# Reading an antibody interface with an HMA domain

The target was an HMA domain-containing protein from the Parcubacteria group.

Target sequence: MFTPINIILDKKKENPNFRIFNIQKKCIECEKIIFQELGIDKVKVLNIKNNIITVSCQNKTILNEIQLRKKTILNKIKTNKGYNIKNIKTV

Starting antibody Fv, numbered sequentially along each chain: VH: EVQLVQSGAEVKKPGESLKISCKGSGYDFSKSFMGWVRQMPGEGLEWLGIISAPDSETKYSPSFQGQVTISVDKSINTAYLHWSSLKASDTAMYFCARGKLERGEYYRYSLDLDPWGQGTLVTVSS VL: EIQMTQSPSTLSASVGDRVTITCRASQSVYGGLAWYQQKPGKAPKLLIYKNSNLQSGVPSRFSASGSGTEFTLTISGLQPDDFATYYCQQDYVGILAFGQGTKVEIK

The two are predicted to dock like this:
């Protein structure tokens, strides 16, 4: 298990302002689209970096379903929000 | 100790202007958020808006957009709430509170309010 | 617009009781939910942050849990000092929303 990226980012955060919510807004929007596609609210979208969204869920079956529906999910994100997400990384 | 001290109670007439203040101490005011919350007599808490002190960027509740102005003067660690023309319906208690950004997993931050000022009672009557 | 609905609006309980206050969000809470206590004539005080973390100086009889859209605040062994109004609160990318409050009356 590697150190979560948020620990590193938090140590470098010196000047809180509304810009920190820009990534969060995208994560919330992607999480909502995944919920709408799966009907399950147990998936967390943690980060978007280099056009890859990072997701987590304790249930392996849900993670498998995300990968099976990946193209549909990514297309909905592009269509609804205009984000060009290339892949979904699971942790 | 982090403290927020607000200006004293105000008794005003409709149509008058008013600016109330909130002075912060015990932390780096210039690198923080400051929120304003209204409480009408006998009612709950209503968020008015919040300002980022570093760049003076503000966000307002849609219910209060255009009705009040939030500002800061970083040189004296003070935030302001300003009405250009008071109404009787502005009669309420007004609190300032420091916006505190709580860490979560990656970008799962949340914003809460701690500490709060003591409140400023504004009474608007003929 | 995010809406927070608390229940009950008012509750009466005896010293020593276990009381539970519920907060429901119109949309799933992403970051975390906070709880505040306000006594008459005083400023609110932060009790709980990020769903379940006790703020420093808050007695251990207070606890909170929840995720998604449903959250609870529990007072185990109600004390006279706990007569107050309680509010839940979340934010959406820096836009705050409060519940309407729950008044706890001590019998």
């Amino acid at each position: 298990m590697f150190t979560p990226i948020n620990i590193i980012l938090d140590k470098k955060k010196e000047n809180p302002n509304f810009r920190i919510f820009n990534i969060q807004k995208k994560c919330i929007e992607c999480e909502k689209i995944i919920f709408q596609e799966l009907g399950i609210d147990k998936v967390k979208v943690l980060n978007i970096k280099n056009n890859i969204i990072t997701v987590s869920c304790q249930n392996k079956t849900i993670l498998n379903e995300i990968q099976l529906r990946k193209k549909t999910i990514l297309n909905k994100i592009k269509t609804n929000k205009g984000y060009n997400i290339k892949n979904i990384k699971t942790v | 100790e982090v403290q927020l001290v607000q200006s004293g109670a105000e008794v005003k007439k409709p149509g008058e202007s008013l600016k109330i203040s909130c002075k912060g101490s015990g932390y780096d005011f210039s690198k923080s958020f400051m929120g304003w919350v209204r409480q009408m007599p006998g009612e709950g808490l209503e968020w008015l808006g919040i300002i980022s002190a570093p760049d003076s960027e503000t966000k307002y509740s849609p219910s209060f957009q255009g009705q009040v102005t939030i500002s800061v003067d970083k040189s004296i660690n003070t935030a302001y709430l300003h009405w250009s023309s008071l109404k009787a319906s502005d009669t309420a208690m007004y609190f300032c509170a420091r916006g505190k950004l709580e860490r979560g997993e990656y970008y799962r931050y949340s914003l809460d309010l701690d500490p709060w000022g003591q409140g400023t009672l504004v009474t608007v009557s003929s | 617009e995010i809406q927070m609905t608390q229940s009950p609006s008012t509750l009466s309980a005896s010293v020593g009781d276990r009381v539970t206050i519920t907060c429901r969000a119109s949309q799933s809470v992403y970051g975390g939910l906070a709880w505040y206590q306000q006594k008459p004539g005083k400023a609110p005080k932060l009790l709980i942050y990020k769903n379940s973390n006790l703020q420093s100086g808050v007695p251990s009889r207070f606890s909170a849990s929840g995720s998604g859209t449903e959250f609870t605040l529990t007072i185990s062994g109600l004390q006279p000092d706990d007569f107050a109004t309680y509010y839940c609160q979340q934010d959406y990318v820096g836009i705050l929303a409060f519940g309407q409050g729950t008044k706890v009356e001590i019998k």

All structures and binding effects here were computed, so even the plausible ones remain unmeasured predictions.

## Variant 1

Heavy L101V + Y107R + R108E in CDR-H3, with light Y30N in CDR-L1, gave a large predicted loss. The variant could not be placed reliably on the target. Heavy R108 had formed a salt bridge with target E31, which glutamate would likely repel. The other swaps also altered contacting residues, so no single cause stood out. The starting design remained the running best.

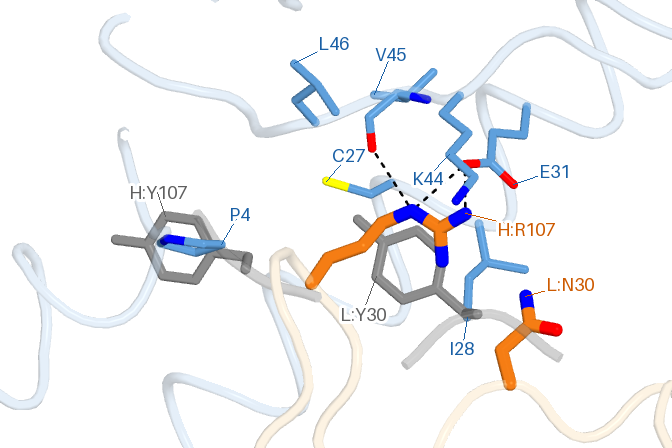
Heavy Y107R and light Y30N near target I28, E31 and K44, with old side chains gray, new ones orange and target residues blue. Dashes in these pictures mark polar contacts in a single prediction; the discussion ignores those that don't recur across predictions.

## Variant 2

Heavy Y109R, in CDR-H3, produced a predicted loss. The tyrosine had made a backbone hydrogen bond with target Q24, whereas arginine only grazed that residue. The antibody also shifted, moving heavy F33 from target P16, N17 and F18 onto I20 and F21.

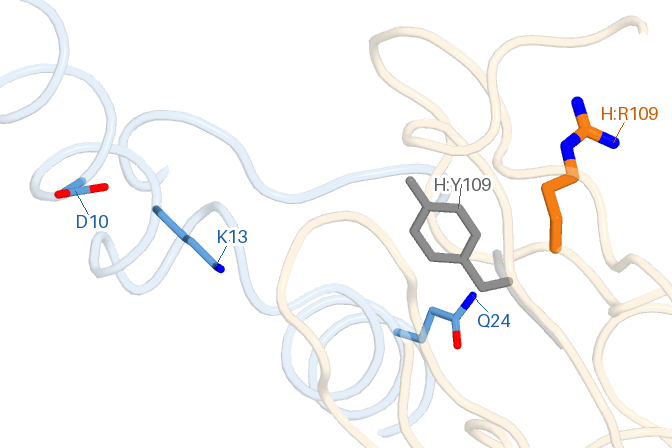
Heavy Y109R with target D10, K13 and Q24.

## Variant 3

For heavy I50H, in CDR-H2, the result was a predicted loss. Both side chains lay against target F18, but the more polar histidine may have suited that ring less well. Farther away, the salt bridge between heavy E105 and target K44 disappeared.

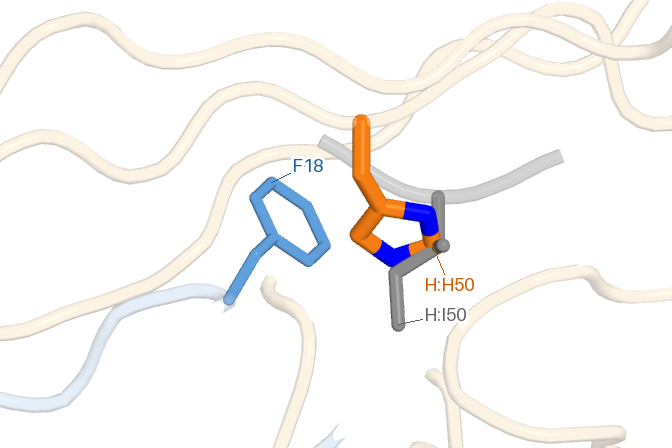
Heavy I50H beside target F18.

## Variant 4

Heavy S52D + P54A + Y106G + R108Y, spanning CDR-H2 and CDR-H3, led to a predicted loss. Heavy Y108 gave up the salt bridge to target E31 and took over contacts with target Q24 and V45 from light Y30, suggesting competition for one site. Heavy G106 shed most of the packing on target L46 and N47, while heavy D52 put a charge against target F18. These effects could not be separated.

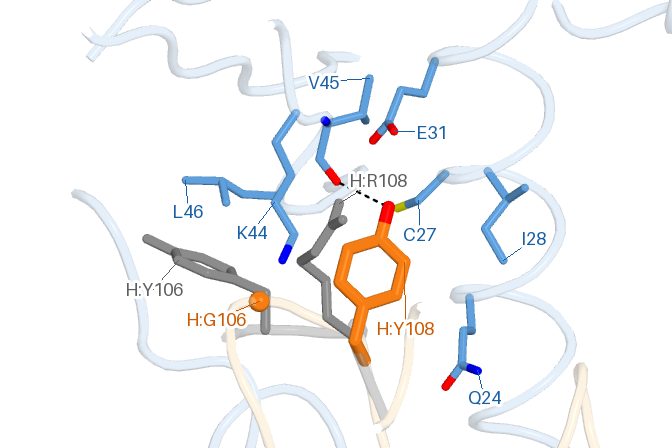
Heavy R108Y and Y106G with target Q24, E31, K44 and L46.

## Variant 5

Light D91M, in CDR-L3, came out as a predicted loss. Methionine packed against target F21, which aspartate had only brushed, but neighbouring light V93 lost target Q24. An added hydrophobic contact was not enough to improve the design.

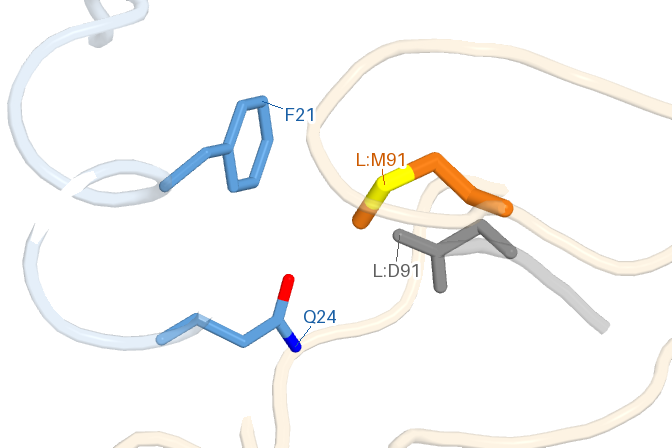
Light D91M with target F21 and Q24.

## Variant 6

Heavy S52R, in CDR-H2, caused a large predicted loss and left the binding arrangement uncertain. The small serine had sat against target F18. A long, charged arginine probably could not be accommodated there.

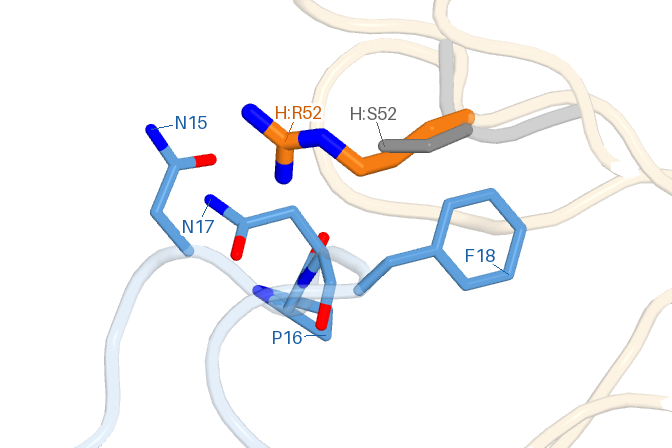
Heavy S52R near target P16 and F18, with the variant laid onto the earlier design's pose.

## Variant 7

With heavy Y109P came a predicted loss. Proline kept the backbone hydrogen bond to target Q24 and added packing on target I20 and Q24, although light V93 lost its hold on Q24. The contacts did not clearly explain the result; proline may have constrained CDR-H3 unfavorably.

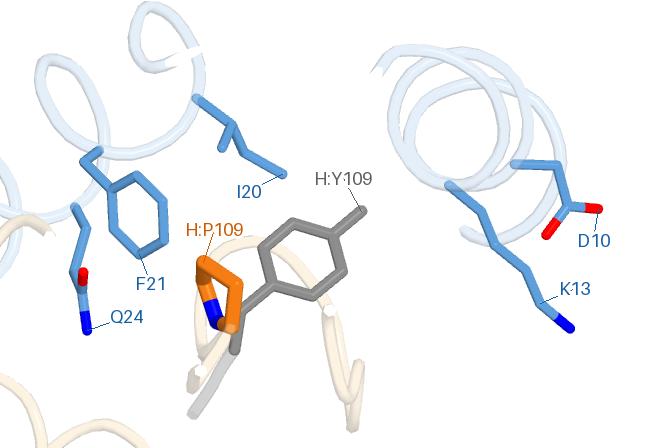
Heavy Y109P with target I20, F21 and Q24.

## Variant 8

Light Y30V resulted in a predicted loss. The tyrosine had covered Q24, C27, I28 and E31 on a target helix and hydrogen-bonded to the backbone of target V45. Valine reached only Q24 and I28, so it was probably too short. The bridge from heavy E105 to target K44 also went.

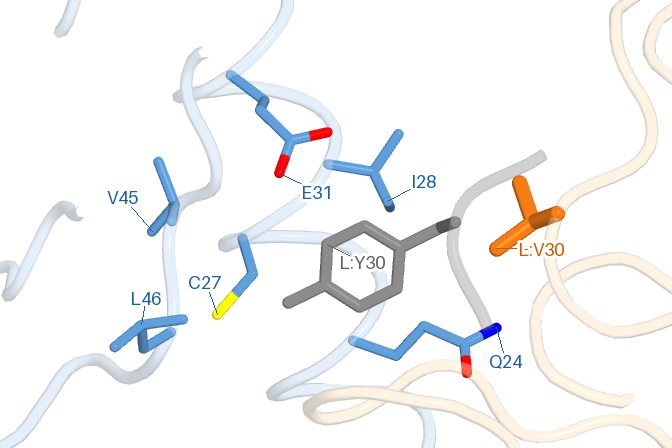
Light Y30V with target Q24, C27, I28, E31 and V45.

## Variant 9

Heavy D55Y + Y106W + Y107D, with light G94A, gave a predicted loss. Heavy Y55 in CDR-H2 gained packing on the target's N15–N17 loop, and light A94 in CDR-L3 met target F18 and F21. However, heavy W106 lost target N47, and heavy D107 gave up packing on target I23 and N47 and the backbone hydrogen bond to Q24. Those CDR-H3 costs may have outweighed the additions.

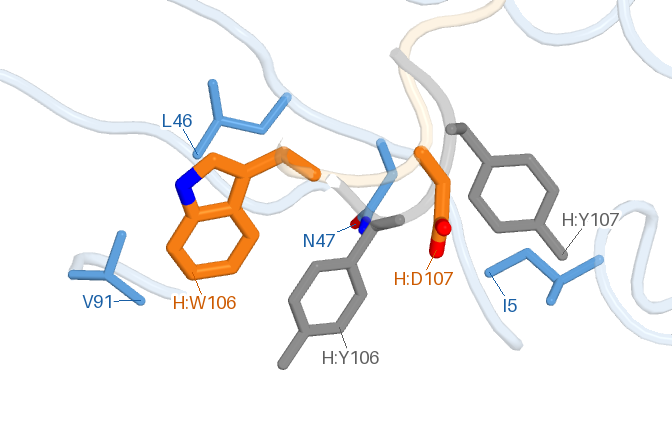
Heavy Y107D and Y106W near target L46 and N47, with the old binder laid onto the new pose.

## Variant 10

Heavy R103D, in CDR-H3, brought a predicted loss. Neither side chain touched the target consistently, yet the antibody shifted, and heavy F33 traded target P16, N17 and F18 for I20 and F21. The charge reversal may have acted indirectly, through loop shape or electrostatics.

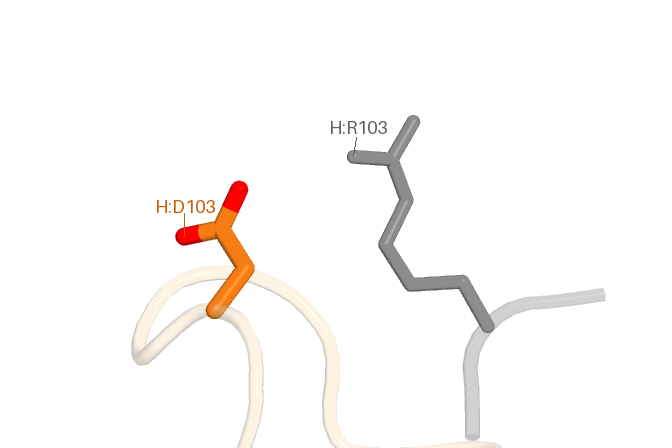
Heavy R103D, with the old binder laid onto the new pose and no target residue close enough to draw.

## Variant 11

Heavy D55H + Y107F + Y109M, together with light D91N, ended in a large predicted loss. Heavy Y107 and Y109 had both made backbone hydrogen bonds with target Q24, while the two aspartates had hardly met the target. Without a dependable model of the complex, the cause stayed unresolved.

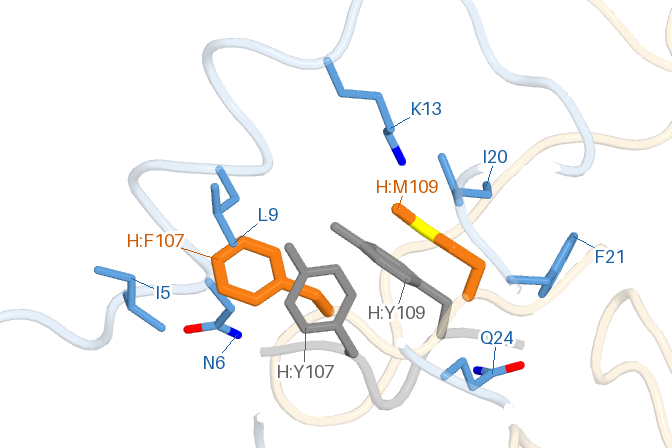
Heavy Y107F and Y109M near target I20, F21 and Q24, with the variant laid onto the earlier design's pose.

## Variant 12

Light Y30F left predicted binding essentially unchanged and was not kept. Phenylalanine preserved the packing on target Q24, C27, I28 and E31 without the hydrogen bond to V45. Taken with the valine result, this suggested that the ring mattered more than its hydroxyl.

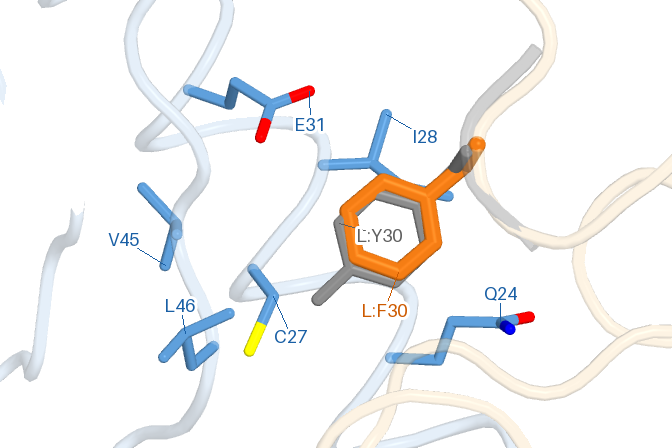
Light Y30F with target Q24, C27, I28, E31 and V45.

## Variant 13

Heavy F33W + K59T + G104D + Y109R, spread over all three heavy CDRs, showed a large predicted loss. No trustworthy arrangement emerged. Heavy F33 and K59 had both rested on target F18, so enlarging one and shortening the other may have spoiled that fit. Heavy Y109R had also been unfavorable alone.

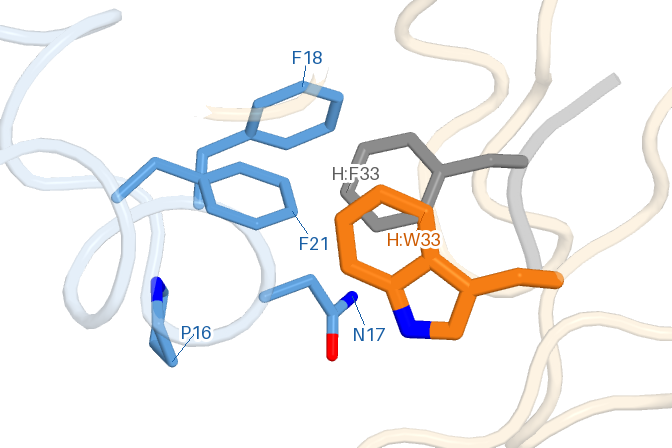
Heavy F33W with target P16, N17, F18 and F21.

## Variant 14

For heavy R103N + G104K + Y106G with light V93P, the outcome was a large predicted loss. Light P93 in CDR-L3 kept target F21 and Q24 but lost K25, and heavy G106 only skimmed target L46 and N47. Heavy positions 103 and 104 still made no lasting contact. The antibody shifted, again pulling heavy F33 off target P16, N17 and F18, though no swap could be singled out.

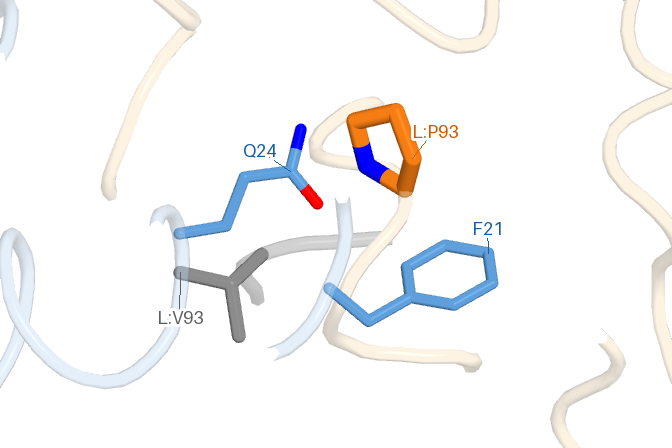
Light V93P with target F21 and Q24, with the old binder laid onto the new pose.

## Variant 15

Heavy E57Q + K59R + Y106F + Y109F gave a predicted gain and became the running best. In CDR-H2, heavy Q57 and R59 stayed against target F18. In CDR-H3, heavy F106 added target T3 and I8 to its contacts, while heavy F109 kept the backbone hydrogen bond to target Q24 and packed on I20, F21 and Q24. Broader hydrophobic contact plausibly helped, but the credit belonged to the set.

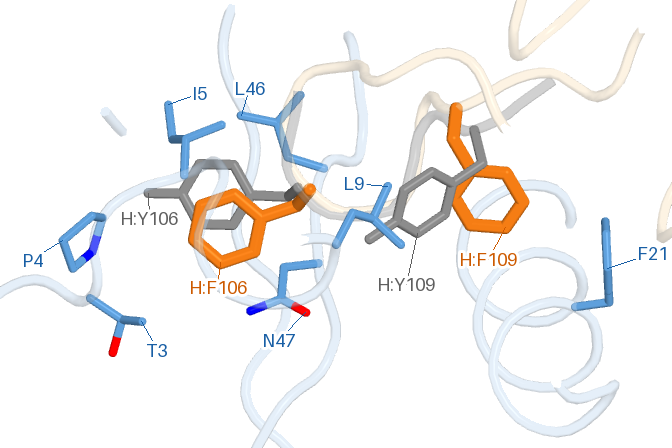
Heavy Y106F and Y109F with target T3, F21, L46 and N47.

## Variant 16

Heavy F106G yielded a further predicted gain, and this variant became the running best. The ring had packed on target T3, I8, L46 and N47, whereas glycine merely brushed I5, I8 and L46. Lost contacts could not explain an improvement, but a more flexible CDR-H3 may have settled better. Glycine here had appeared in variants 4 and 14, where companion swaps or the different background may have hidden its value.

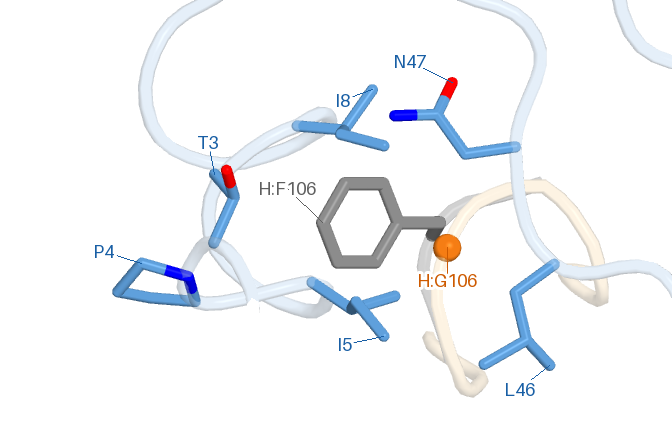
Heavy F106G with target T3, I5, I8, L46 and N47.

## Variant 17

Heavy L101A produced a large predicted loss. Leucine had packed against target I20 and F21, while alanine met only I5. Heavy Y107 also lost target C27, and heavy F109 lost target L9. The leucine therefore seemed both to cover a hydrophobic patch and to support the rest of CDR-H3.

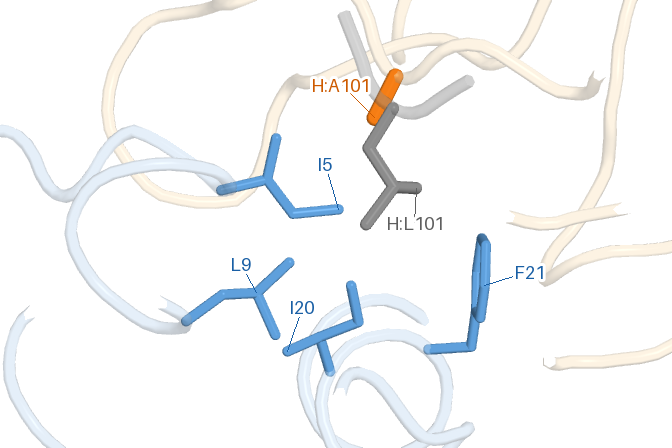
Heavy L101A with target I5, L9, I20 and F21.

## Variant 18

Heavy F33K + T58V + R59Y + G104T led to a large predicted loss. Heavy F33 had covered target P16, F18 and F21, but lysine only grazed N17. Heavy Y59 retained target F18 without arginine's hydrogen bond to N22, and heavy positions 58 and 104 made little or no contact. The antibody shifted, and heavy S52 and P54 let go of target P16. Replacing the CDR-H1 ring with a charge was a likely contributor, though it was not tested alone.

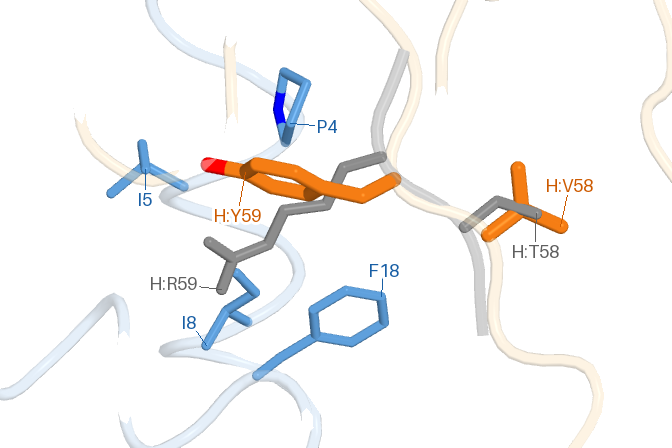
Heavy R59Y and T58V near target I8 and F18, with the old binder laid onto the new pose.

## The resulting design

Variant 16 was best overall, with a large predicted gain over the start and a confidently modelled interface. It carried heavy E57Q + K59R + Y106G + Y109F and the original light chain.

Final sequence: VH: EVQLVQSGAEVKKPGESLKISCKGSGYDFSKSFMGWVRQMPGEGLEWLGIISAPDSQTRYSPSFQGQVTISVDKSINTAYLHWSSLKASDTAMYFCARGKLERGEGYRFSLDLDPWGQGTLVTVSS VL: EIQMTQSPSTLSASVGDRVTITCRASQSVYGGLAWYQQKPGKAPKLLIYKNSNLQSGVPSRFSASGSGTEFTLTISGLQPDDFATYYCQQDYVGILAFGQGTKVEIK

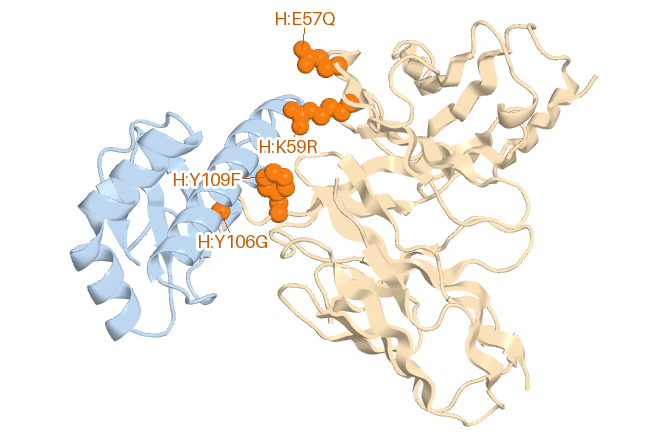
The final complex, with the target pale blue, the binder pale orange and side chains that differ from the start as orange spheres.

## What the target wants

The predictions favored hydrophobic cover for target F18, I20 and F21. Heavy F33 and I50, beside a small heavy S52, enclosed F18, while heavy L101 and F109 covered I20 and F21. Heavy Y107 spanned the target's helical surface and nearby strand, and its backbone, like that of heavy F109, hydrogen-bonded to target Q24.

Around target I28 and E31, the predictions favored an aromatic ring at light 30, with or without a hydroxyl. The best design also kept salt bridges from heavy R108 to target E31 and from heavy E105 to target K44, although neither was tested alone. At heavy 106, glycine did better than phenylalanine despite touching less.

The swaps to avoid, by these predictions, were shrinking heavy L101 or light Y30, placing histidine at heavy 50 or arginine at heavy 52, putting arginine or proline at heavy 109, reversing the charge of heavy R103, and introducing methionine at light 91.